# Substitutions in a minibinder against a dUTPase-like protein

The target was a dUTPase-like domain-containing protein from an unclassified member of the Chloroflexota, and the sequence used may represent a single domain. Its binding site was a set of beta strands rich in aromatic and other nonpolar side chains, bordered by loops.

Target sequence: MAELKYAKCFVKMDKPNLKLPTYRKPTDKKTTKRLAYIDQDTVKGAEFGSENVWLLPGGPKEQKIMDPNTEPYTRFIGFYSYNYESIHDLCAEVEIHIGGEKHIVKKSFAVFIPPNLEVGPLIIRNITKPVFFMMAFPCGKAIKK

Starting binder sequence: GYKVLIFEFEDNSNDNIEAMDKEQKKARRLRKMTRELEKFVEAVYQWLEEQGLDTPQLRLMIRAAAGIAAAALAQMLAAD

The predicted pose of the binder on its target:
Amino acid sequence: MAELKYAKCFVKMDKPNLKLPTYRKPTDKKTTKRLAYIDQDTVKGAEFGSENVWLLPGGPKEQKIMDPNTEPYTRFIGFYSYNYESIHDLCAEVEIHIGGEKHIVKKSFAVFIPPNLEVGPLIIRNITKPVFFMMAFPCGKAIKK
Amino acid sequence: GYKVLIFEFEDNSNDNIEAMDKEQKKARRLRKMTRELEKFVEAVYQWLEEQGLDTPQLRLMIRAAAGIAAAALAQMLAAD
């Protein structure tokens, strides 16, 4: 039975025909465990959304998570290790391009992307312990004039 | 004219992990991840102020995102 404190939101974990942004590329189905996807379509009235996914070992050596994309709003992207011995060690490698700059990160990290900055491709490699991938973004009324 | 905020998590602990039982290790892991997430939230708030992007909506979004990450870790620890 799922813990009630984690289910207090009314969002289902797996919704048939879930629509992700076009720049978001599917990761390996067998090693991807979606916790929740929140936006104005899955939660009426939401003013911010988030993608929340566990990426597990045993999948392809390299997986693209995002194509290059630019949005008129801020975004928050995080990668966190399930490694209780060394939480800073991601036990994976993330390549993220931000404003045309290539960054290779092997530590648990978070990054804040300002509006109108190109991000991507975003790639994860060589996962040896579970990695939590999260992205948050304004949506709905928060991005309307 | 923008500034990108990349925040890498750190583990500067000198705890004696070998002396801890399983429940103590789980609690330590949650505490350390939560502390790093709180530091990140503070860094983002400062960044928002510096860039002139500071709104209640963005502050709520960042706090909620940190809470979701902490909850996901706690759920995984409970299953472990």
């Amino acid at each position: 039975m799922a813990e009630l404190k984690y289910a207090k939101c009314f969002v289902k974990m797996d919704k048939p025909n879930l629509k992700l942004p076009t720049y978001r590329k599917p990761t390996d189905k067998k090693t991807t465990k979606r916790l929740a996807y929140i936006d104005q379509d899955t939660v009426k009235g939401a003013e911010f959304g988030s993608e929340n996914v566990w990426l597990l070992p045993g999948g392809p050596k390299e997986q693209k998570i995002m194509d290059p994309n630019t949005e008129p709003y801020t975004r928050f992207i995080g990668f966190y290790s399930y490694n209780y011995e060394s939480i800073h060690d991601l036990c994976a490698e993330v390549e993220i391009h931000i404003g045309g700059e290539k960054h290779i990160v092997k530590k648990s990290f978070a990054v804040f992307i300002p509006p109108n900055l190109e991000v991507g491709p975003l790639i994860i490699r060589n996962i040896t312990k579970p990695v939590f991938f999260m992205m948050a973004f304004p949506c709905g009324k928060a991005i309307k004039k | 004219g923008y500034k990108v905020l990349i925040f890498e998590f750190e583990d500067n602990s000198n705890d004696n992990i070998e002396a801890m039982d399983k429940e103590q290790k789980k609690a330590r892991r949650l505490r350390k991840m939560t502390r790093e997430l709180e530091k990140f939230v503070e860094a983002v708030y400062q960044w928002l102020e510096e860039q002139g992007l500071d709104t209640p909506q963005l502050r709520l979004m960042i706090r909620a995102a940190a809470g979701i990450a902490a909850a996901a870790l706690a759920q995984m620890l409970a299953a472990d």

The 80-residue binder had a short strand that hydrogen-bonded to the backbone of target Ala110 and Phe112. Its first helix reached from target Tyr84 to Phe112, while its second lay across target Phe48, Phe76 and Trp54. All structures and binding outcomes here were estimated by computation, and none was measured. Each variant was compared with the template, the best design up to that point, which changed only when a variant ranked better.

1. Changing lysine 32 to arginine in the binder's first helix left the ranking about the same. The lysine had rested against target Ile87, which the arginine only grazed. Binder Arg29 gained hydrogen bonds to the backbone of target Tyr84 and Glu85, without evident benefit.

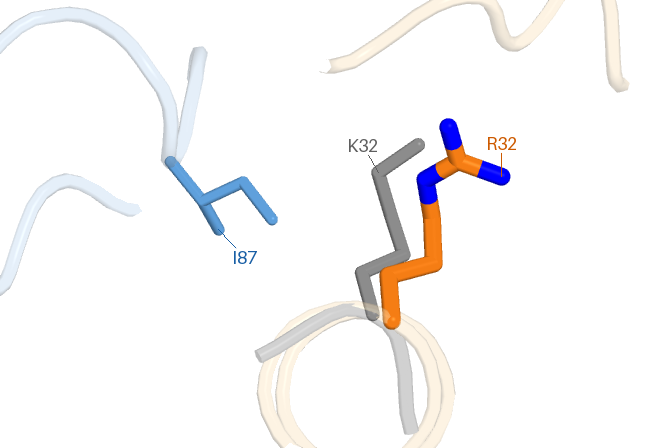
Lysine 32 to arginine beside target Ile87, with the old side chain in gray, the new one in orange and target residues in blue. Each close-up shows one of several predicted models, with close polar atoms joined by dashes; the text goes by what most predictions agree on, which may be fewer bonds.

2. Alanine 71 to methionine, in the second helix, made little difference to predicted affinity. Neither side chain kept a steady contact with the target, so the added nonpolar bulk probably had nothing to bury itself against.

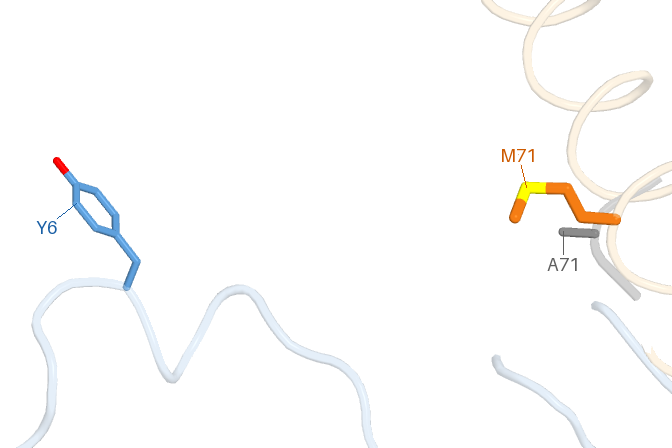
Alanine 71 to methionine, shown with target Tyr6.

3. With phenylalanine 7 changed to tyrosine, the variant ranked level with the template. Both versions of this strand residue hydrogen-bonded to target Ala110 through the backbone, an interaction that had no use for the added hydroxyl.

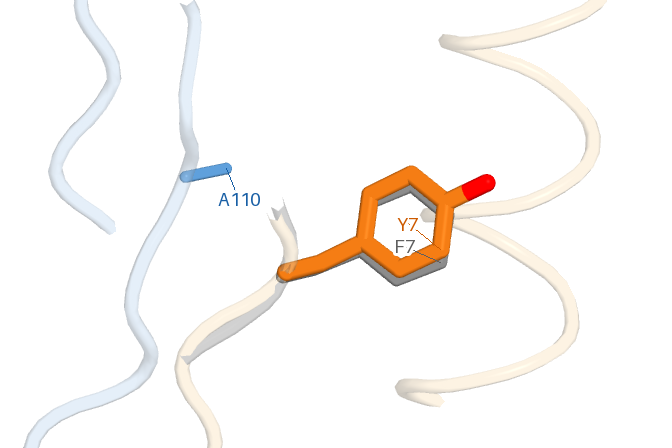
Phenylalanine 7 to tyrosine beside target Ala110.

4. Leucine 73 to valine, in the second helix, left predicted affinity essentially unchanged. The leucine had only brushed target Trp54, and the shorter valine made no lasting contact. There had apparently been little to lose.

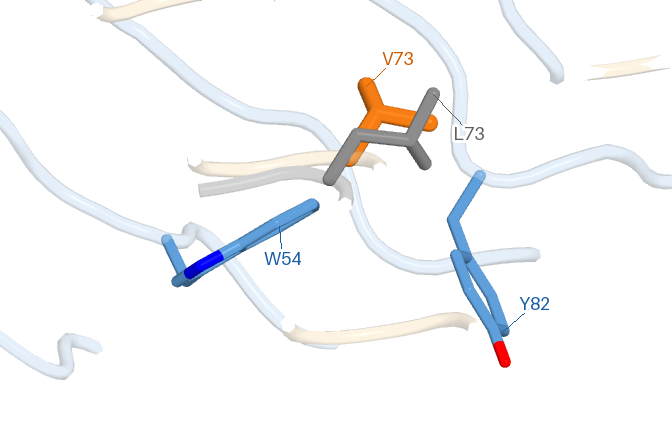
Leucine 73 to valine near target Trp54 and Tyr82.

5. Leucine 73 to phenylalanine ranked better. Where leucine had scarcely reached target Trp54, the ring lay against Trp54, Tyr80, Ser81 and Tyr82, and binder Leu77 also met that last tyrosine. A large, flat side chain probably reached an aromatic patch that leucine and valine left mostly uncovered. This variant became the template.

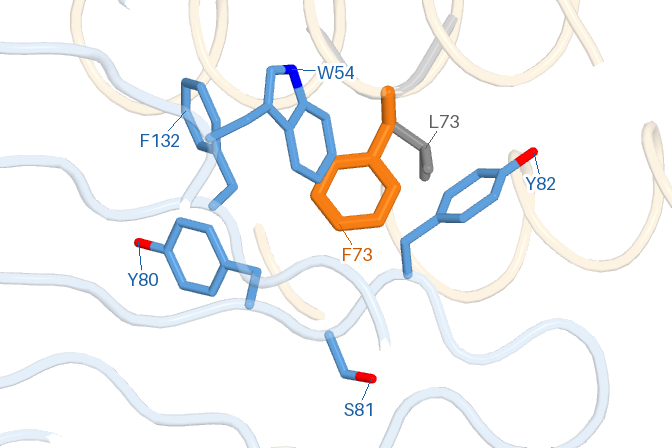
Leucine 73 to phenylalanine with target Trp54, Tyr80, Ser81 and Tyr82.

6. Changing valine 4 to proline, just before the binder's strand, had no appreciable effect on rank. Proline kept the contact with target Ile98 and added one with Leu117. The binder's loop seemed to accept the more rigid residue without profiting from it.

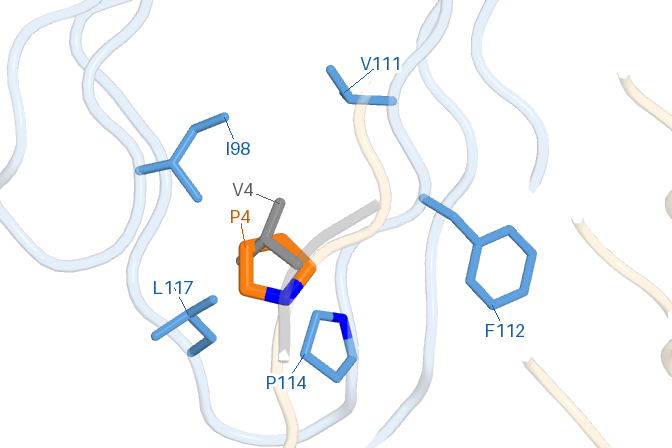
Valine 4 to proline with target Ile98, Pro114 and Leu117.

7. Alanine 65 to serine together with glutamine 75 to phenylalanine lowered predicted affinity. Both lay in the second helix. Serine settled against target Met134, whereas alanine had only skimmed Met134 and Ala136. The glutamine's faint contact with target Leu35 disappeared, and the phenylalanine found no steady partner. A hydroxyl in nonpolar surroundings or an unpartnered ring could have been costly, but this variant could not separate the two.

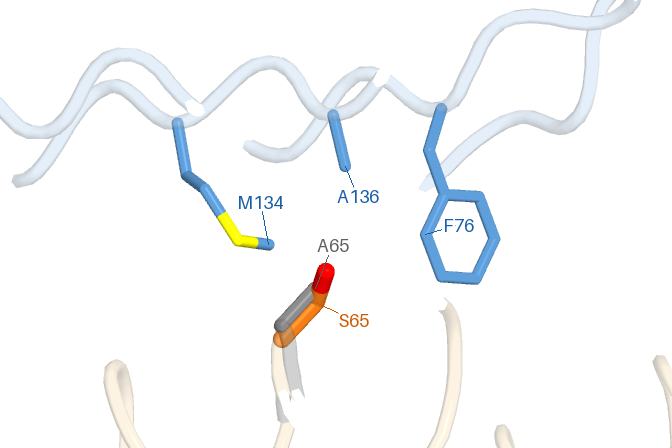
Alanine 65 to serine with target Phe76, Met134 and Ala136.

8. A variant combining tyrosine 2 to lysine and glutamine 57 to threonine ranked about the same. Near the binder's amino terminus, lysine preserved the contacts with target Pro114 and Pro115 and added a hydrogen bond to the Pro115 backbone. In the second helix, the glutamine's hydrogen bond to the backbone of target Glu47 gave way to one from threonine to its side chain. Such bonds compete with water, which may explain the lack of gain.

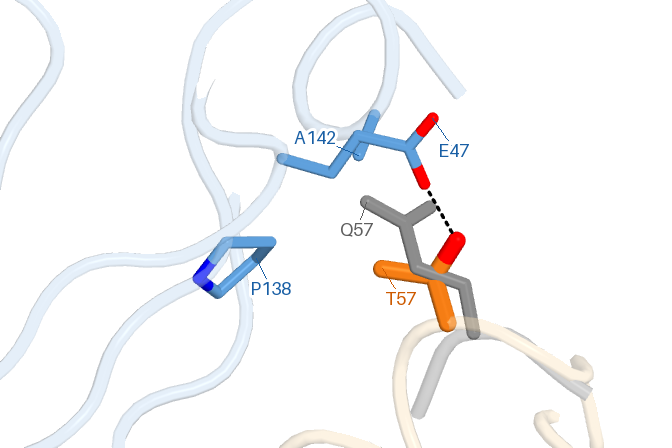
Glutamine 57 to threonine with target Glu47, Pro138 and Ala142.

9. Alanine 72 to leucine ranked far worse. The alanine's methyl group had fitted against target Trp54 and Phe132. The variant could not be placed on the target with confidence, so its contacts were unknown, but leucine was plausibly too long for the gap between the second helix and those rings.

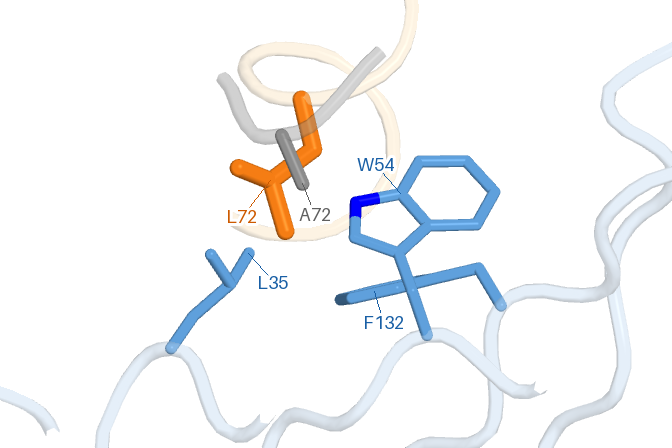
Alanine 72 to leucine with target Leu35, Trp54 and Phe132.

10. When phenylalanine 7 was changed to threonine, predicted affinity was lower. The backbone hydrogen bond to target Ala110 survived, so the contacts did not explain the drop. Since tyrosine had been tolerated, an aromatic ring here may have helped to support the strand within the binder's own fold.

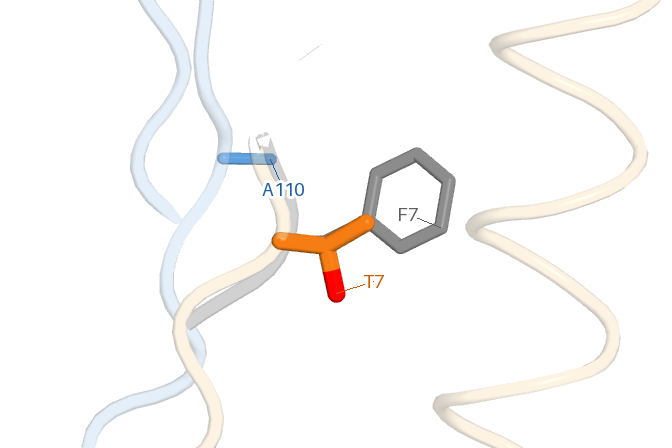
Phenylalanine 7 to threonine beside target Ala110.

11. Phenylalanine 40 to methionine, in the first helix, gave far higher predicted affinity. The ring had touched target Phe76 and Ala110, whereas methionine lay against Ala110 and Phe112. Binder Phe73 also gained a contact with target Phe132. A flexible, unbranched side chain may have fitted among the target's rings more comfortably, although this modest shift in contacts hardly accounted for so large an effect. Met40 joined Phe73 in the template.

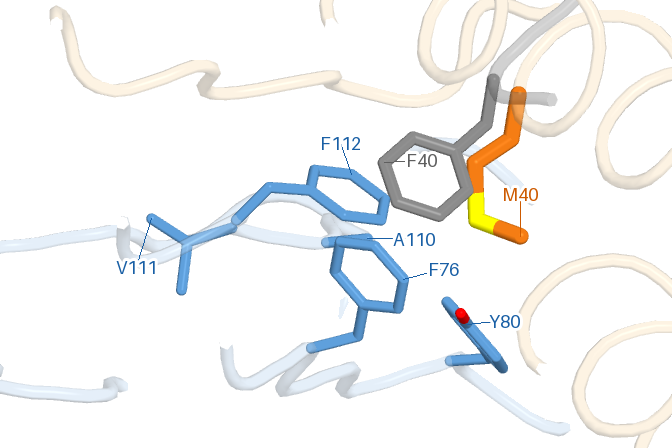
Phenylalanine 40 to methionine with target Phe76, Ala110 and Phe112.

12. Pairing leucine 5 to phenylalanine with isoleucine 62 to lysine made the design rank far worse. In the template, strand residue Leu5 met target Phe112 through both packing and a backbone hydrogen bond, and Ile62 in the second helix touched target Phe76. No reliable arrangement emerged for the variant. Burying a charged lysine against an aromatic surface was a likely cause, though the bulkier residue at position 5 could also have contributed.

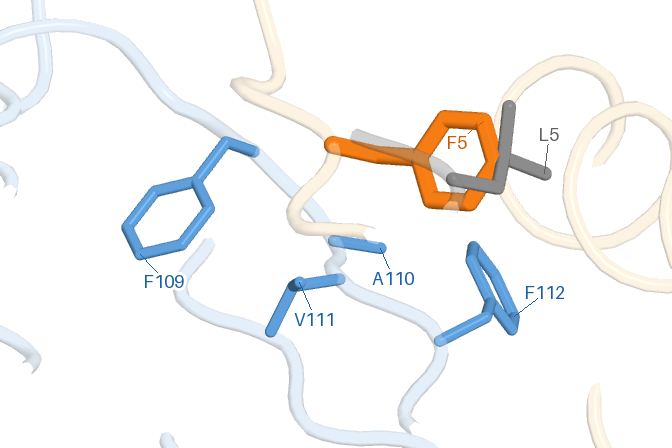
Leucine 5 to phenylalanine near target Phe109 through Phe112, with the variant laid onto the template's pose.

13. Arginine 29 to alanine and lysine 32 to leucine, made together in the first helix, ranked better. Alanine kept the arginine's contact with target Tyr84, and leucine sat against target Ile87, which lysine had only grazed in this template. Binder Lys22 and Lys25 also reached target Tyr84, and Lys25 met Glu85, while binder Phe73 lost its contacts with target Trp54, Tyr80 and Ser81. Removing two long, charged side chains may have let the helix settle against this target loop. Neither substitution could be credited alone, and both entered the template.

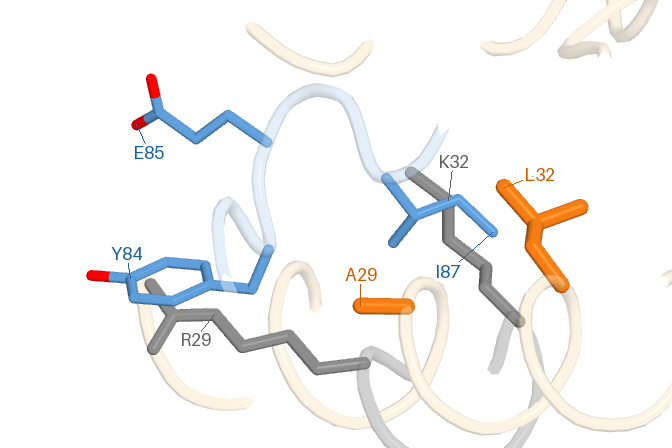
Arginine 29 to alanine and lysine 32 to leucine with target Tyr84, Glu85 and Ile87.

14. Valine 44 to methionine, further along the first helix, left predicted affinity about where it was. Valine had touched only target Phe112, and methionine also reached Phe76, Ala110 and Val111. Losses elsewhere, including the salt bridge from binder Glu8 to target Lys107, may have offset the broader packing.

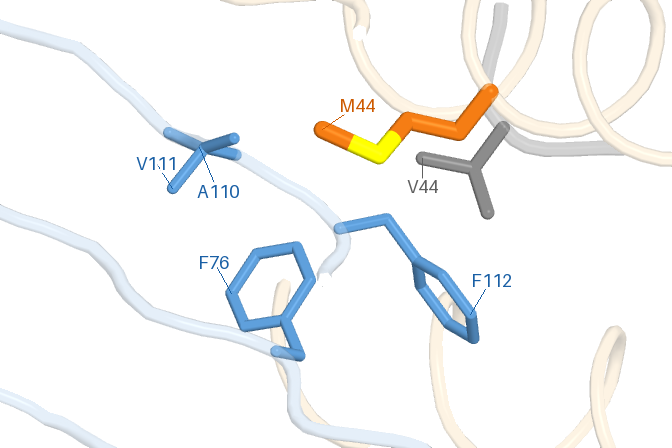
Valine 44 to methionine with target Phe76, Ala110, Val111 and Phe112.

15. Glutamate 8 to tyrosine, combined with glutamine 57 to threonine, ranked alongside the template. On the strand, tyrosine gave up the salt bridge to target Lys107 but lay against Val105, Lys107 and Phe109. Threonine again bonded to the side chain of target Glu47 in place of its backbone. Trading a charge pair for packing appeared roughly even, although the tyrosine was not tested alone.

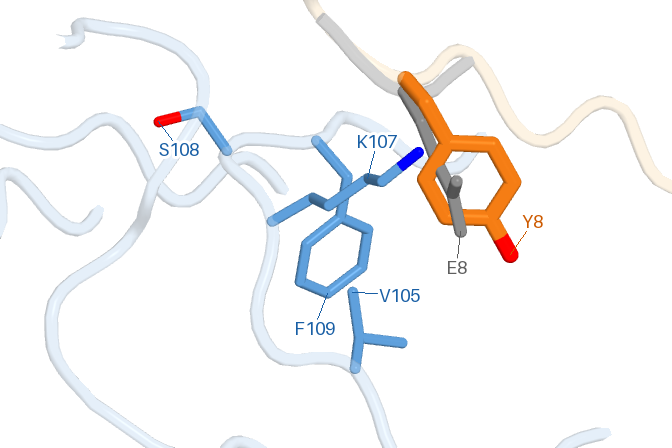
Glutamate 8 to tyrosine with target Val105, Lys107 and Phe109.

16. Alanine 65 to serine, this time alone, left the ranking essentially unchanged. Both residues contacted target Phe76 and Met134. This suggested that the phenylalanine at position 75, or the combination, had caused the decline in variant 7, with the caveat that the template had since changed.

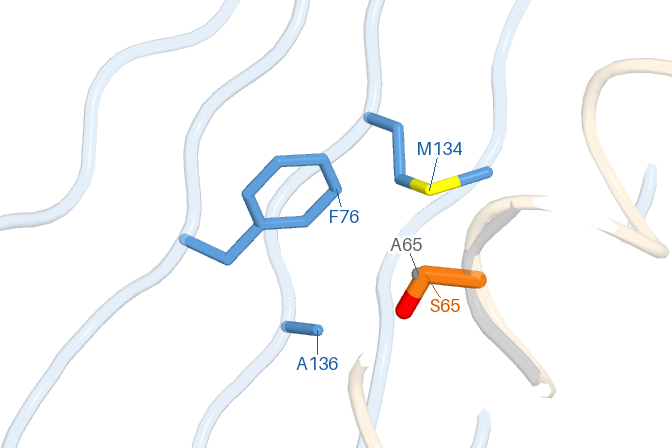
Alanine 65 to serine beside target Phe76, Met134 and Ala136.

17. Changing alanine 65 to glutamate yielded a predicted affinity similar to the template's. Glutamate retained the contacts with target Phe76 and Met134, reached Ala136 and hydrogen-bonded to Ser50. That polar partner may have compensated for bringing a carboxylate onto a largely nonpolar surface.

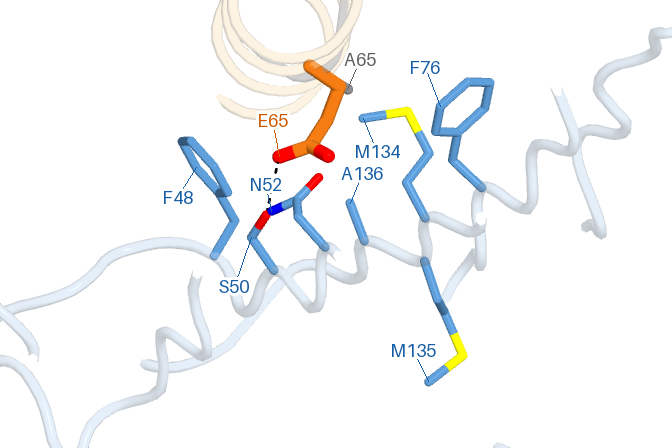
Alanine 65 to glutamate with target Ser50, Phe76, Met134 and Ala136.

18. Glutamine 57 to arginine ranked neither better nor worse. Arginine replaced the hydrogen bond to the backbone of target Glu47 with a salt bridge to its side chain, and also touched target Ala142. The cost of ordering and partly dehydrating a long side chain may have cancelled the attraction.

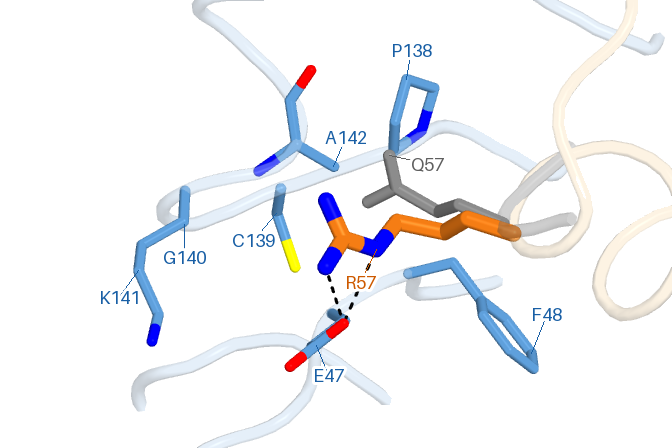
Glutamine 57 to arginine with target Glu47, Phe48 and Ala142.

19. With arginine 28 changed to histidine and alanine 72 to valine, predicted affinity held steady. In the first helix, histidine lost the arginine's marginal contact with target Glu85. Valine stayed against target Trp54 and Phe132 and added Leu35, while binder Ile68 and Ala69 lost contact with target Asn52 and Phe132, respectively. In this combination, position 72 seemed to have room for valine, although leucine had fared badly in an earlier template.

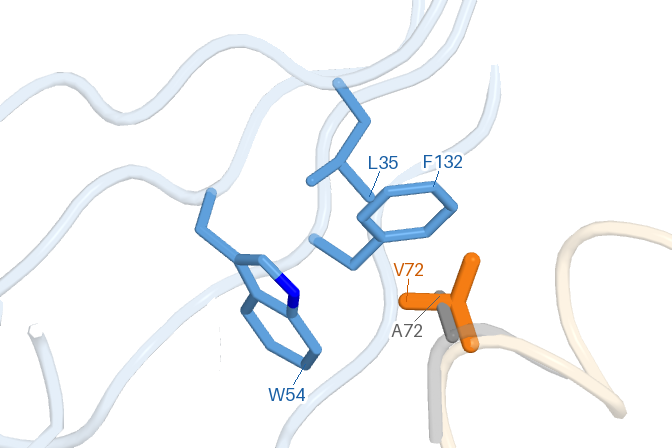
Alanine 72 to valine with target Leu35, Trp54 and Phe132.

The best design overall was variant 13, which ranked far better than the starting binder. It carried leucine 73 to phenylalanine, phenylalanine 40 to methionine, arginine 29 to alanine and lysine 32 to leucine, and its interface was predicted with confidence.

Final binder sequence: GYKVLIFEFEDNSNDNIEAMDKEQKKARALRLMTRELEKMVEAVYQWLEEQGLDTPQLRLMIRAAAGIAAAAFAQMLAAD

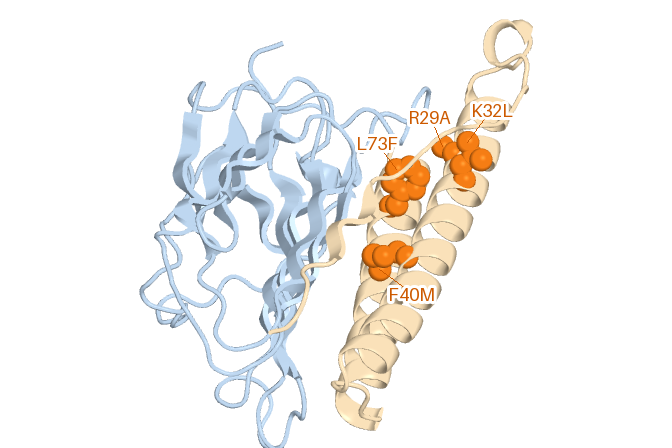
The final complex, with the target in pale blue, the binder in pale orange and the side chains that differ from the start as orange spheres.

Against this target, the predictions favored a paired strand beside a broad nonpolar helical surface. Binder Leu5, Phe7 and Phe9 made backbone hydrogen bonds to target Phe112, Ala110 and Ser108, and position 7 did better with an aromatic ring than with threonine. Binder Met40, Val44, Trp47 and Ile62 covered the region around target Phe76 and Phe112, with flexible methionine strongly preferred to phenylalanine at position 40. Binder Leu60 and Met61 covered target Phe48, and binder Met76 lay against target Trp54 and Tyr82, although these positions were never varied.

Near target Tyr82, the predictions preferred phenylalanine at binder position 73 to leucine or valine, even though its other contacts shifted between templates. Neighboring position 72 suited a compact side chain, alanine or perhaps valine. Along the target loop from Tyr84 to Ile87, alanine and leucine at binder positions 29 and 32 were favored as a pair over arginine and lysine.

The predictions argued against leucine at position 72 and, less certainly because they came in paired substitutions, against lysine at 62 and phenylalanine at 5 or 75. New hydrogen bonds or salt bridges from positions 2, 57 and 65 brought no clear gain, and extra contacts alone did not ensure one. Higher predicted affinity came with nonpolar side chains whose size and shape appeared to suit the target surface facing them.